User: The target is a MarR family transcriptional regulator: MVDQPLSQQLSMAMDNIKRAQKHMRKVFNTDDKPLFLLMHFDEVAQGGSIKISALKEALGVTAAAATQFVKRLEHFGYVQRELDHSDRRIINVYLSPKGIETVNQTKACFGLALNGLVEDLGQEDTKTLIRLLNKTSIYLEKEFLK

The starting minibinder is: SEIIRVAKEIIKAWEKLIEGAKTGKMSSEERFEIILELPALAAEFAKLLEERKAAGGSEEASMTEEEKKIEKRGKAALSAAGFGLLLQL

Computed backbone of the complex, before any changes:
């Protein structure tokens, strides 16, 4: 422990995490981040189908950007389009079988990495970290709404 | 064994990504294809580890020291790759 204010110590700790992430950017540096797009689609669609108009609103983007988002996921085979059963002007987008498999595989990859961190920190420190991260999230949400 | 084969594939994929980042000679499409291999390899590795645990670990007990090192290296590579992907999200 150093004799610096806790706010400075906290800032430095956050910078250390950002620096670790920066080292990984070169490894995963691709202009087209298809796994990111896929995982974001899965979160927004809640594992189901979603209208392009709803996707646009959930992503907070223009209609053109939402369409391009879907086109890129289609290009990689992750999603499929279907005309709405009740209204042919509506296009529903859903995960393809390849998309579902890739989402599940990516979650398994995250799980293995996180289990490694749990083993390194130990059960008690991990529980404390989770609690403090959750408290910090609540604080930040409150500050954002001010 | 299958665990060692998958561990070797994980190590190979990870080392290609590291070398590509170091040299700058890997195209975005090449990088993406290798990045896509990692989730599939991770899922296979996780499944095989679970099956070994369910079988009581007799296969693990018969591993050579070289095989143990390969598995440990594969786990480390996968952990680094998994965090790299997780932190990009």
């Amino acid at each position: 422990m150093v004799d610096q204010p806790l706010s400075q110590q906290l800032s430095m700790a956050m910078d250390n995490i950002k620096r670790a992430q920066k080292h990984m950017r070169k490894v995963f540096n691709t202009d087209d981040k298809p796994l990111f797009l896929l995982m974001h689609f899965d979160e927004v669609a809640q594992g189901g189908s979603i209208k392009i108009s709803a996707l646009k609103e959930a992503l907070g983007v223009t209609a053109a950007a939402a369409t391009q988002f879907v086109k890129r996921l289609e290009h990689f085979g992750y999603v499929q389009r279907e005309l709405d059963h009740s209204d042919r002007r509506i296009i529903n987008v859903y995960l393809s079988p390849k998309g579902i498999e890739t989402v599940n595989q990516t979650k398994a990859c995250f799980g293995l990495a996180l289990n490694g961190l749990v083993e390194d920190l130990g059960q008690e420190d991990t529980k404390t970290l989770i609690r403090l991260l959750n408290k910090t999230s609540i604080y930040l949400e409150k500050e954002f709404l001010k | 064994s299958e665990i060692i084969r998958v561990a070797k594939e994980i190590i190979k994929a990870w080392e290609k990504l590291i070398e590509g980042a170091k040299t700058g000679k890997m195209s975005s499409e090449e990088r993406f294809e290798i990045i896509l291999e990692l989730p599939a390899l991770a899922a296979e590795f996780a499944k095989l580890l679970e099956e070994r645990k369910a079988a009581g670990g007799s296969e693990e007990a018969s591993m050579t020291e070289e095989e143990k090192k390969i598995e440990k290296r594969g786990k480390a590579a996968l952990s680094a790759a998994g965090f790299g992907l997780l932190l990009q999200l």

Advisor: All structures and binding outcomes here are computed predictions, not measurements.

User: What does p.Ala21Leu + p.Leu78Ala do to the binder?

Advisor: Ala21 touches target Lys26 and Val27, and Leu78 touches target Leu112. The pair is predicted to be tolerated, without gain, so the parent sequence stays. Leu21 keeps only Lys26 and Ala78 makes little contact, suggesting that Leu78's packing is dispensable.

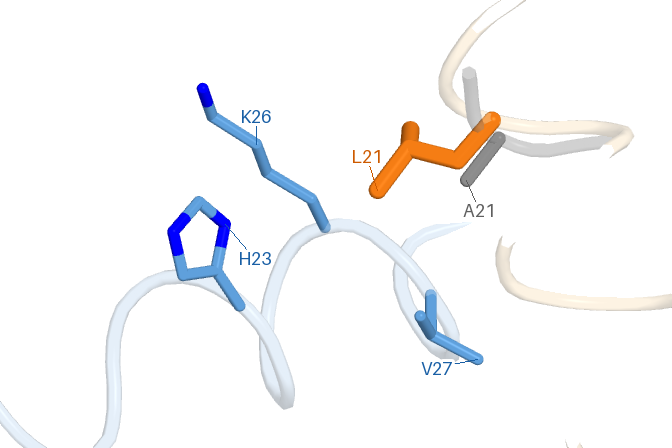
Binder p.Ala21Leu (old side chain gray, new orange) with target His23, Lys26 and Val27 (blue). Dashes in these pictures mark polar contacts in a single prediction; only those that persist from model to model count as bonds in the text.

User: And p.Arg31Phe + p.Phe32Trp + p.Gly82Val + p.Leu86Ile?

Advisor: On the target, Arg31 meets Phe28 and Asn29, Phe32 meets Pro34 and Phe76, Gly82 grazes Cys109, and Leu86 meets Phe110 and Leu114. The mutant comes out far behind in the prediction. No reliable complex emerges to explain why.

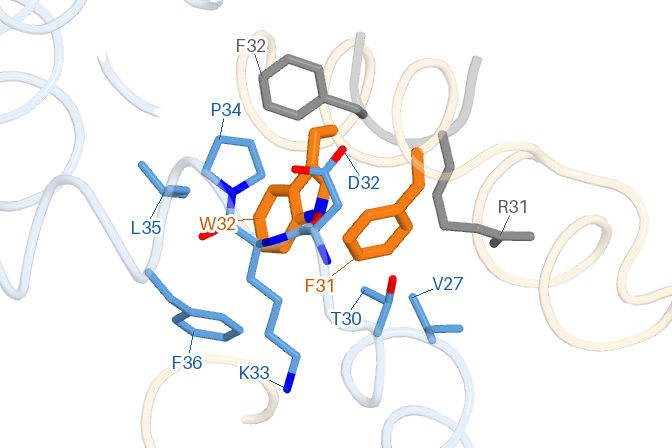
p.Phe32Trp + p.Arg31Phe with target Val27, Thr30 and Pro34.

User: What about p.Ala81Phe + p.Leu85Ile?

Advisor: Ala81 skims target Phe28, while Leu85 contacts it and target Leu35. Predicted binding is essentially unchanged, and the parent sequence stays. Phe81 reaches target Phe28 and Cys109, and Ile85 adds target Phe36 and Phe110, perhaps offset by lost packing at binder Ala42 and Ala46.

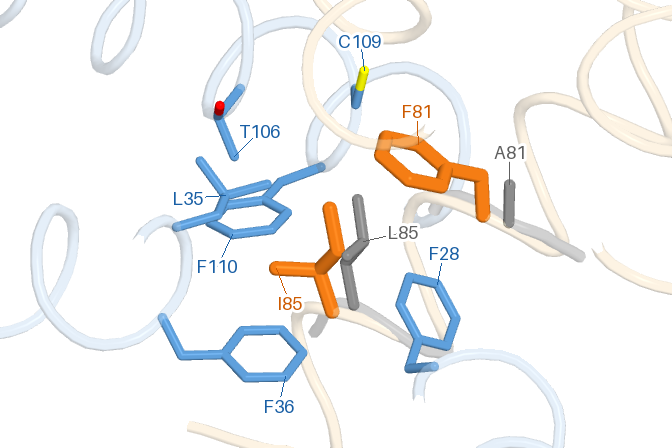
p.Leu85Ile + p.Ala81Phe with target Phe28, Phe36, Cys109 and Phe110.

User: p.Pro39Ala + p.Phe83Leu?

Advisor: Pro39 touches target Gln105 and Thr106; Phe83 covers target Ala113, Leu114 and Leu117. This mutant is predicted to bind far more tightly and becomes the parent sequence. Ala39 keeps Gln105, Leu83 keeps Ala113, and binder Ser28 now hydrogen-bonds to target Asp31's backbone. Removing proline may steady helix 2, though neither mutation is tested alone.

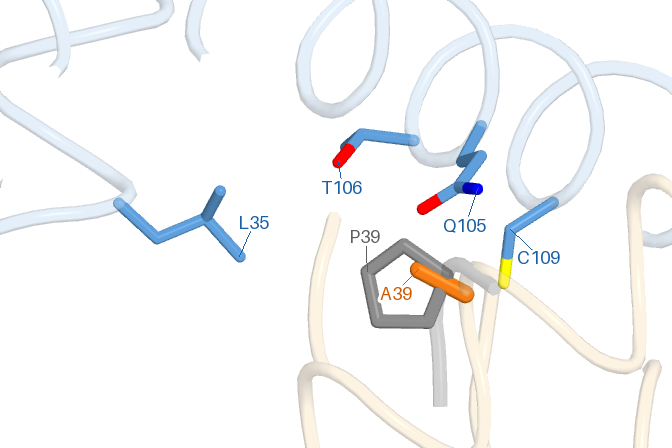
p.Pro39Ala with target Gln105 and Thr106.

User: How does p.Ala42Phe + p.Ala81Trp fare?

Advisor: Ala42 rests against target Cys109, and Ala81 skims target Phe28. The modelled interaction gets much weaker. No dependable arrangement is found; two large rings may overfill the space.

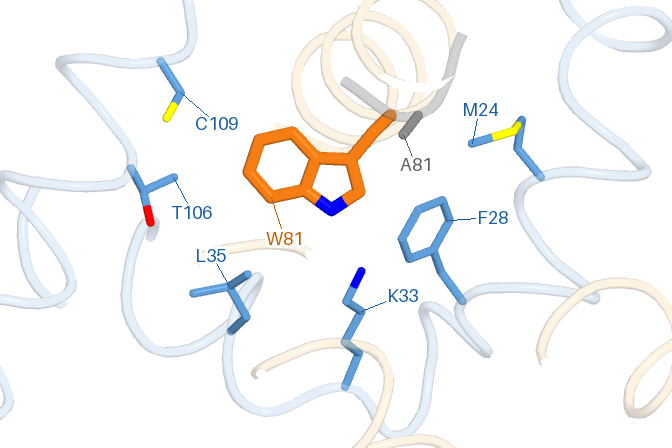
p.Ala81Trp with target Phe28 and Cys109.

User: p.Leu17Phe + p.Ala42Asp?

Advisor: Leu17, in helix 1, touches target Val27, and Ala42 touches target Cys109. This is a far poorer predicted binder. Its placement is uncertain, but burying aspartate's charge could be costly.

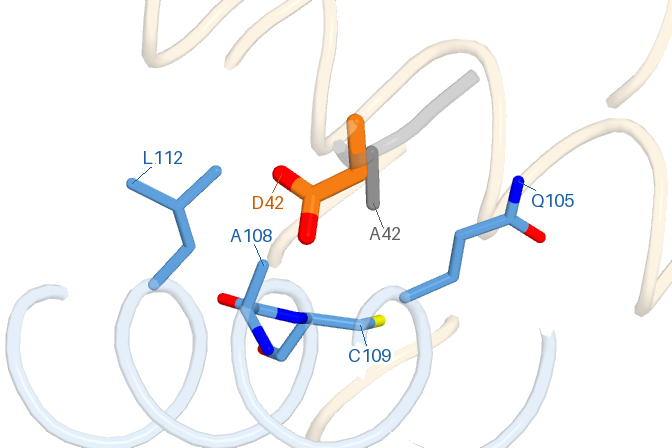
p.Ala42Asp with target Cys109 and Leu112.

User: p.Ala21Asp + p.Leu87Tyr?

Advisor: Ala21 contacts target Lys26 and Val27; Leu87 contacts target Gln21. The mutant comes out behind in the prediction. Asp21 loses its packing and backbone hydrogen bond with Lys26, and Tyr87's backbone bond shifts from Gln21 to target Arg25. Either change might loosen the fit.

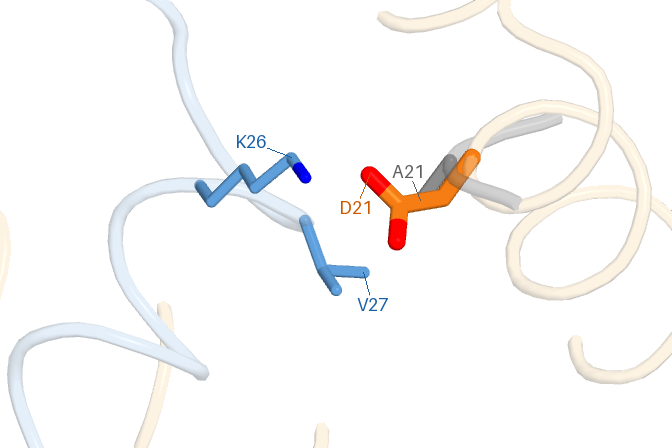
p.Ala21Asp with target Lys26 and Val27.

User: What of p.Ala21Gly + p.Ser28Asp + p.Ala42Met + p.Leu83Phe?

Advisor: Their target partners include Lys26, Asp31, Cys109 and Ala113, respectively. The combination is predicted to be very damaging. Without a trustworthy complex, crowding at position 42 and repulsion between binder Asp28 and target Asp31 remain guesses.

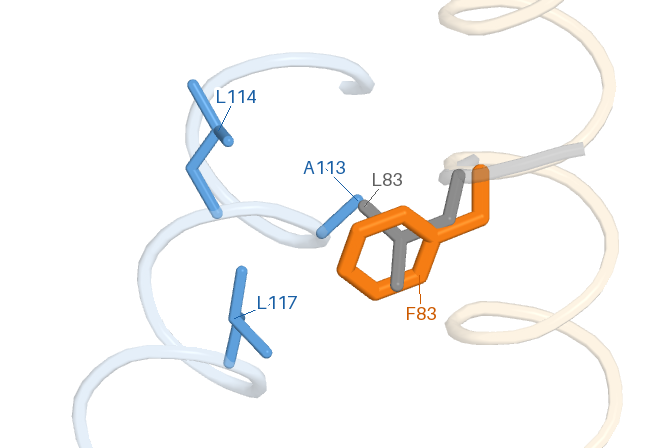
p.Leu83Phe with target Ala113, Leu114 and Leu117.

User: p.Arg31Lys + p.Leu78Phe?

Advisor: Arg31 lies along target Val27, Phe28 and Thr30, hydrogen-bonding to Asn29's backbone; Leu78 touches target Leu112. The mutant is predicted to bind much more weakly. Lys31 still bonds to the backbone but loses Val27 and Phe28, while Phe78 adds target Cys109. Arginine's broad, flat tip may fit better, or the new ring may intrude.

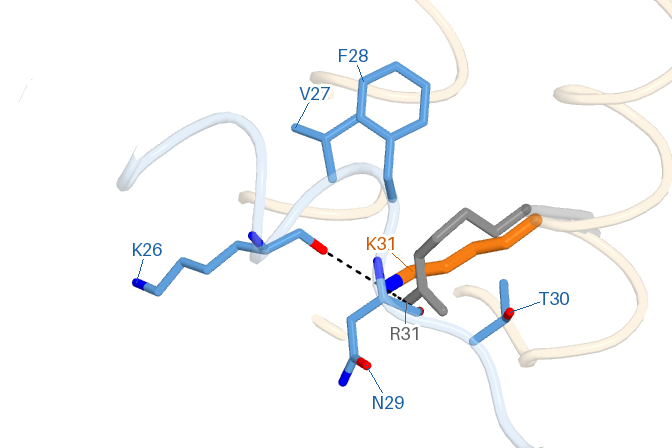
p.Arg31Lys with target Lys26 through Thr30.

User: p.Phe32Tyr + p.Leu89Met?

Advisor: Phe32 sits among target Thr30, Pro34, Leu35, Phe76 and Tyr78; the terminal Leu89 touches target Phe36, Met39 and Phe110. The modelled interaction gets stronger, making this the parent sequence. Tyr32 loses Phe76 but hydrogen-bonds to Tyr78, and Met89 adds Leu35. Both the hydroxyl and methionine's flexible reach could help.

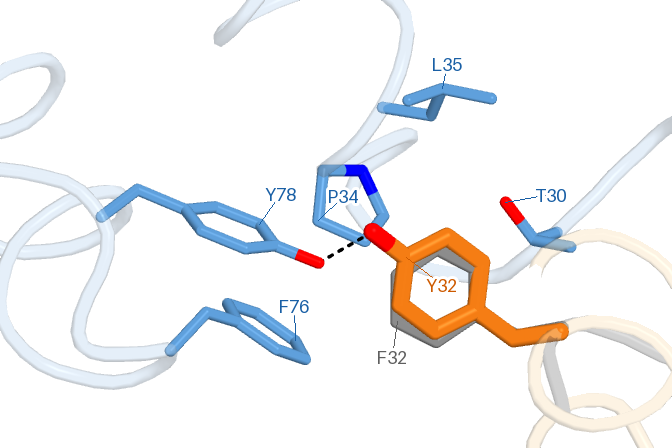
p.Phe32Tyr with target Pro34, Phe76 and Tyr78.

User: p.Ala42Tyr + p.Leu83Phe?

Advisor: Ala42 touches target Cys109, and Leu83 target Ala113. The pair comes out far behind in the prediction. Tyr42 adds target Ala108 and Leu112, and Phe83 adds target Leu117, but binder Trp14, Ser28 and Phe45 lose contacts. The extra bulk may displace the binder.

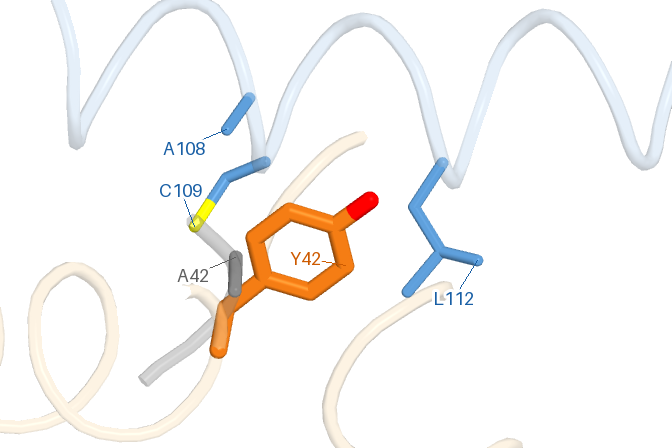
p.Ala42Tyr with target Ala108, Cys109 and Leu112.

User: How about p.Arg31His + p.Ala40Gly?

Advisor: Arg31 engages target Phe28, Asn29 and Thr30; Ala40 hardly reaches target Gln105. Predicted binding is much weaker. His31 bonds to the target backbone but loses Thr30, and binder Ser28 releases target Asp31. Histidine may be too short, and glycine may destabilize helix 2.

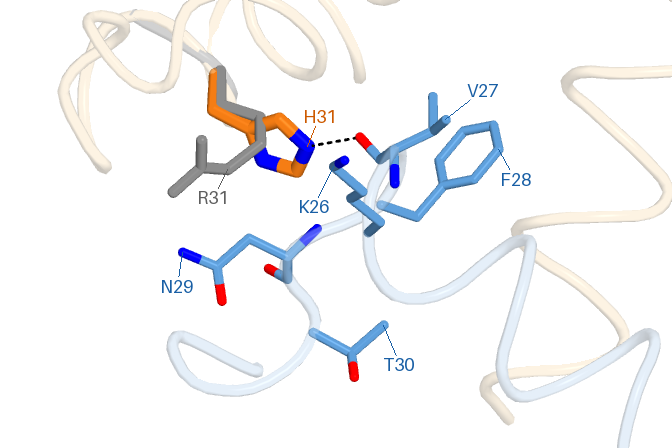
p.Arg31His with target Lys26 through Thr30.

User: p.Ile35Val + p.Ala43Pro + p.Ser79Ala + p.Met89Gln?

Advisor: On the target, Ile35 touches Phe28, Ala43 touches Gln105, Ser79 grazes Ala113, and Met89 nestles among Leu35, Phe36, Met39 and Phe110. This is a much poorer predicted binder. Val35 scarcely reaches Phe28, and Gln89 retains only Phe36. Lost hydrophobic packing and a proline within helix 2 are both plausible causes.

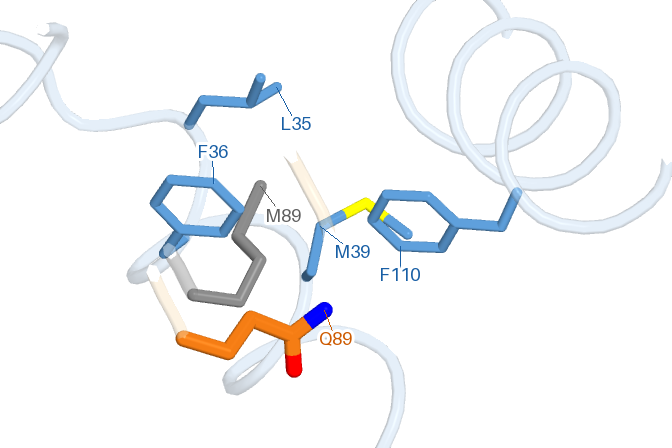
p.Met89Gln with target Leu35, Phe36, Met39 and Phe110.

User: p.Ala42Leu + p.Gly82Tyr?

Advisor: Ala42 contacts target Cys109; Gly82 brushes target Cys109, Phe110 and Ala113. The modelled interaction gets far weaker. No convincing complex forms, possibly because the helices need small residues here to approach closely.

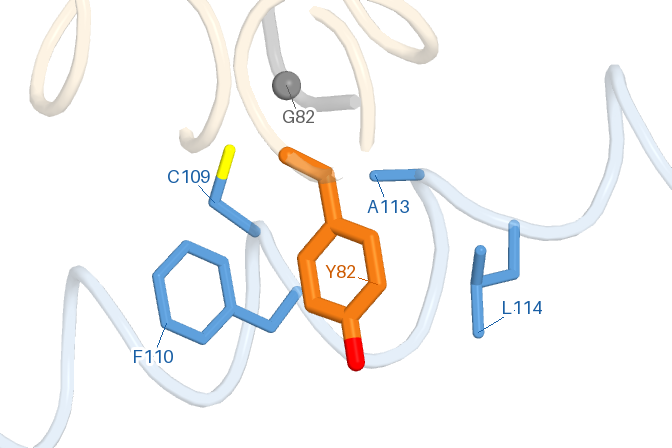
p.Gly82Tyr with target Cys109, Phe110 and Ala113.

User: And p.Ala46Asn + p.Leu87Arg?

Advisor: Ala46 touches target Leu112, and Leu87 target Gln21. The pair is predicted to be highly damaging. Both contacts persist, but Arg87 lies near target Arg25, where the positive charges probably repel.

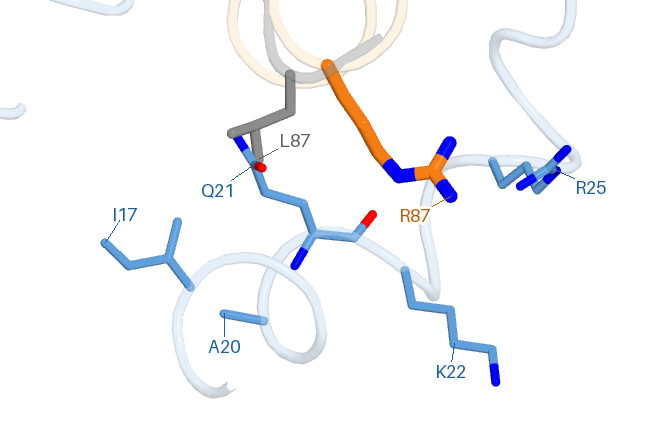
p.Leu87Arg with target Gln21 and Arg25.

User: p.Arg31Tyr + p.Leu36Glu + p.Leu85Val + p.Gln88Asn?

Advisor: Arg31, Leu85 and Gln88 all contact target Phe28, with Gln88 also bonding to target Gln21's backbone; Leu36 grazes target Tyr78 and Thr102. The mutant falls far behind in the prediction. Its position is unresolved, though disturbing three partners of Phe28 could be responsible.

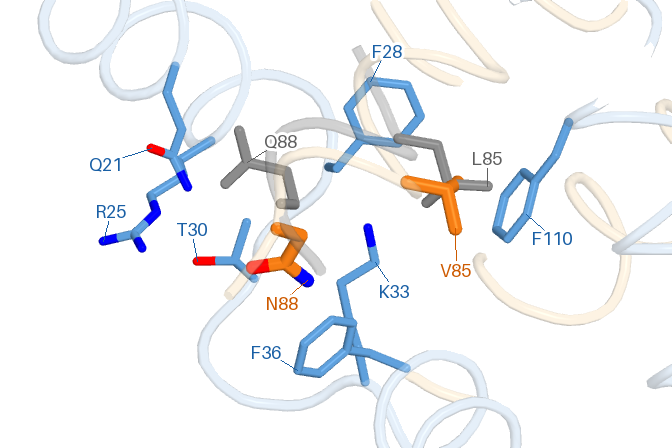
p.Gln88Asn + p.Leu85Val with target Gln21, Phe28 and Phe110.

User: p.Phe45Tyr + p.Ser79Asp + p.Leu83Ile + p.Leu85Met?

Advisor: On the target, Phe45 touches Leu112, Ser79 grazes Ala113, Leu83 rests on Ala113, and Leu85 meets Phe28, Leu35 and Phe110. This mutant comes out ahead in the prediction and becomes the parent sequence. Met85 trades Leu35 for target Cys109, Ile83 keeps Ala113, and Tyr45 and Asp79 make only glancing contact. Binder Lys75 gains a salt bridge to target Glu119. That bridge or the repacking may help, but no single mutation can be credited.

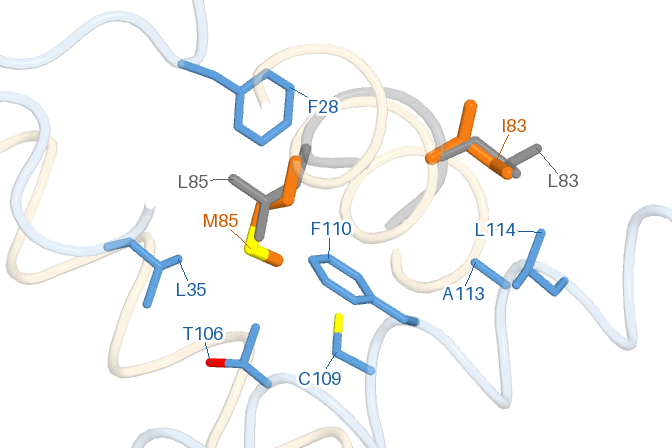
p.Leu85Met + p.Leu83Ile with target Phe28, Cys109, Phe110 and Ala113.

User: p.Leu36Ala + p.Met89Gln?

Advisor: Leu36 skims target Tyr78, Thr102 and Gln105, while Met89 occupies its hydrophobic pocket. The mutant is predicted to bind far more weakly. Ala36 remains peripheral and Gln89 keeps only target Phe110, again suggesting that a polar amide suits this pocket poorly.

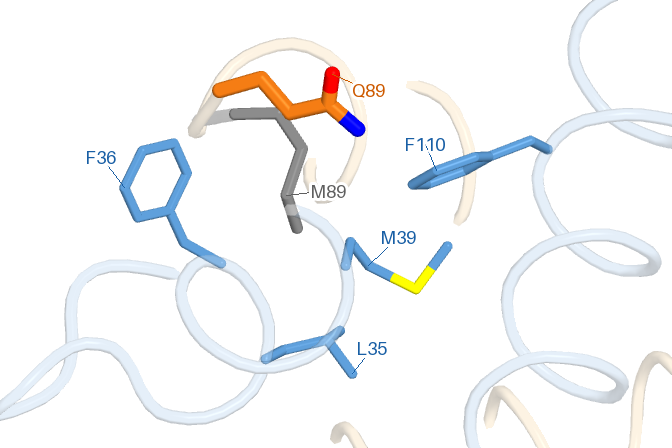
p.Met89Gln with target Leu35, Phe36, Met39 and Phe110.

User: p.Ala42Val + p.Leu86Met?

Advisor: Ala42 touches target Cys109; Leu86 touches target Phe110 and Leu114. This is a far poorer predicted binder. Both new residues keep those partners, so the contacts do not explain the drop.

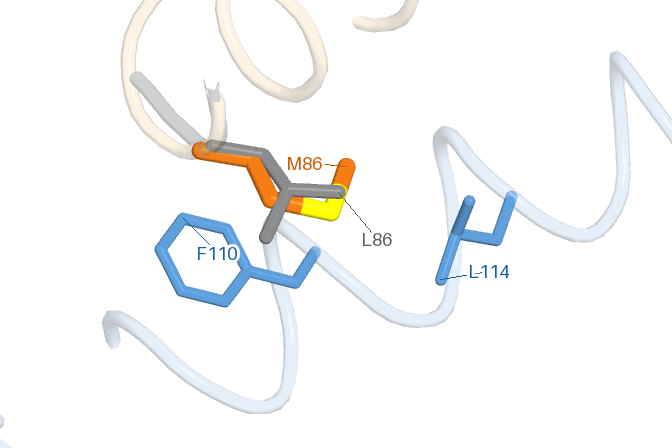
p.Leu86Met with target Phe110 and Leu114.

User: Which design is best overall, and what does this target want?

Advisor: The best predicted binder, far ahead of the start, carries p.Phe32Tyr + p.Pro39Ala + p.Phe45Tyr + p.Ser79Asp + p.Phe83Ile + p.Leu85Met + p.Leu89Met: SEIIRVAKEIIKAWEKLIEGAKTGKMSSEERYEIILELAALAAEYAKLLEERKAAGGSEEASMTEEEKKIEKRGKAALDAAGIGMLLQM

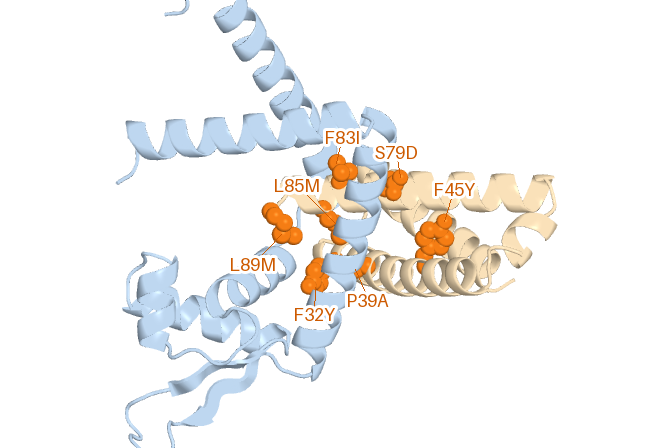
The final complex, target pale blue and binder pale orange, with changed side chains as orange spheres.

The predictions favor a hydrophobic interface built mainly from helices 2 and 4. Binder Trp14, Leu17, Ile35 and Met85 surround target Phe28; Ile83 and Leu86 cover target Ala113, Phe110 and Leu114; and a flexible, nonpolar Met89 reaches target Leu35, Phe36 and Met39. Small residues suit binder positions 39, 42, 43, 46 and 82, facing the target helix around Cys109. Polar links join binder Ser28 and Arg31 to the target backbone, Tyr32 to target Tyr78, and Lys75 to target Glu119.

They disfavor enlarging binder Ala42 or Gly82, replacing Arg31, adding proline or glycine to helix 2, glutamine at 89, and positive charge at 87. Because the mutations always come in groups, each of these preferences is an inference.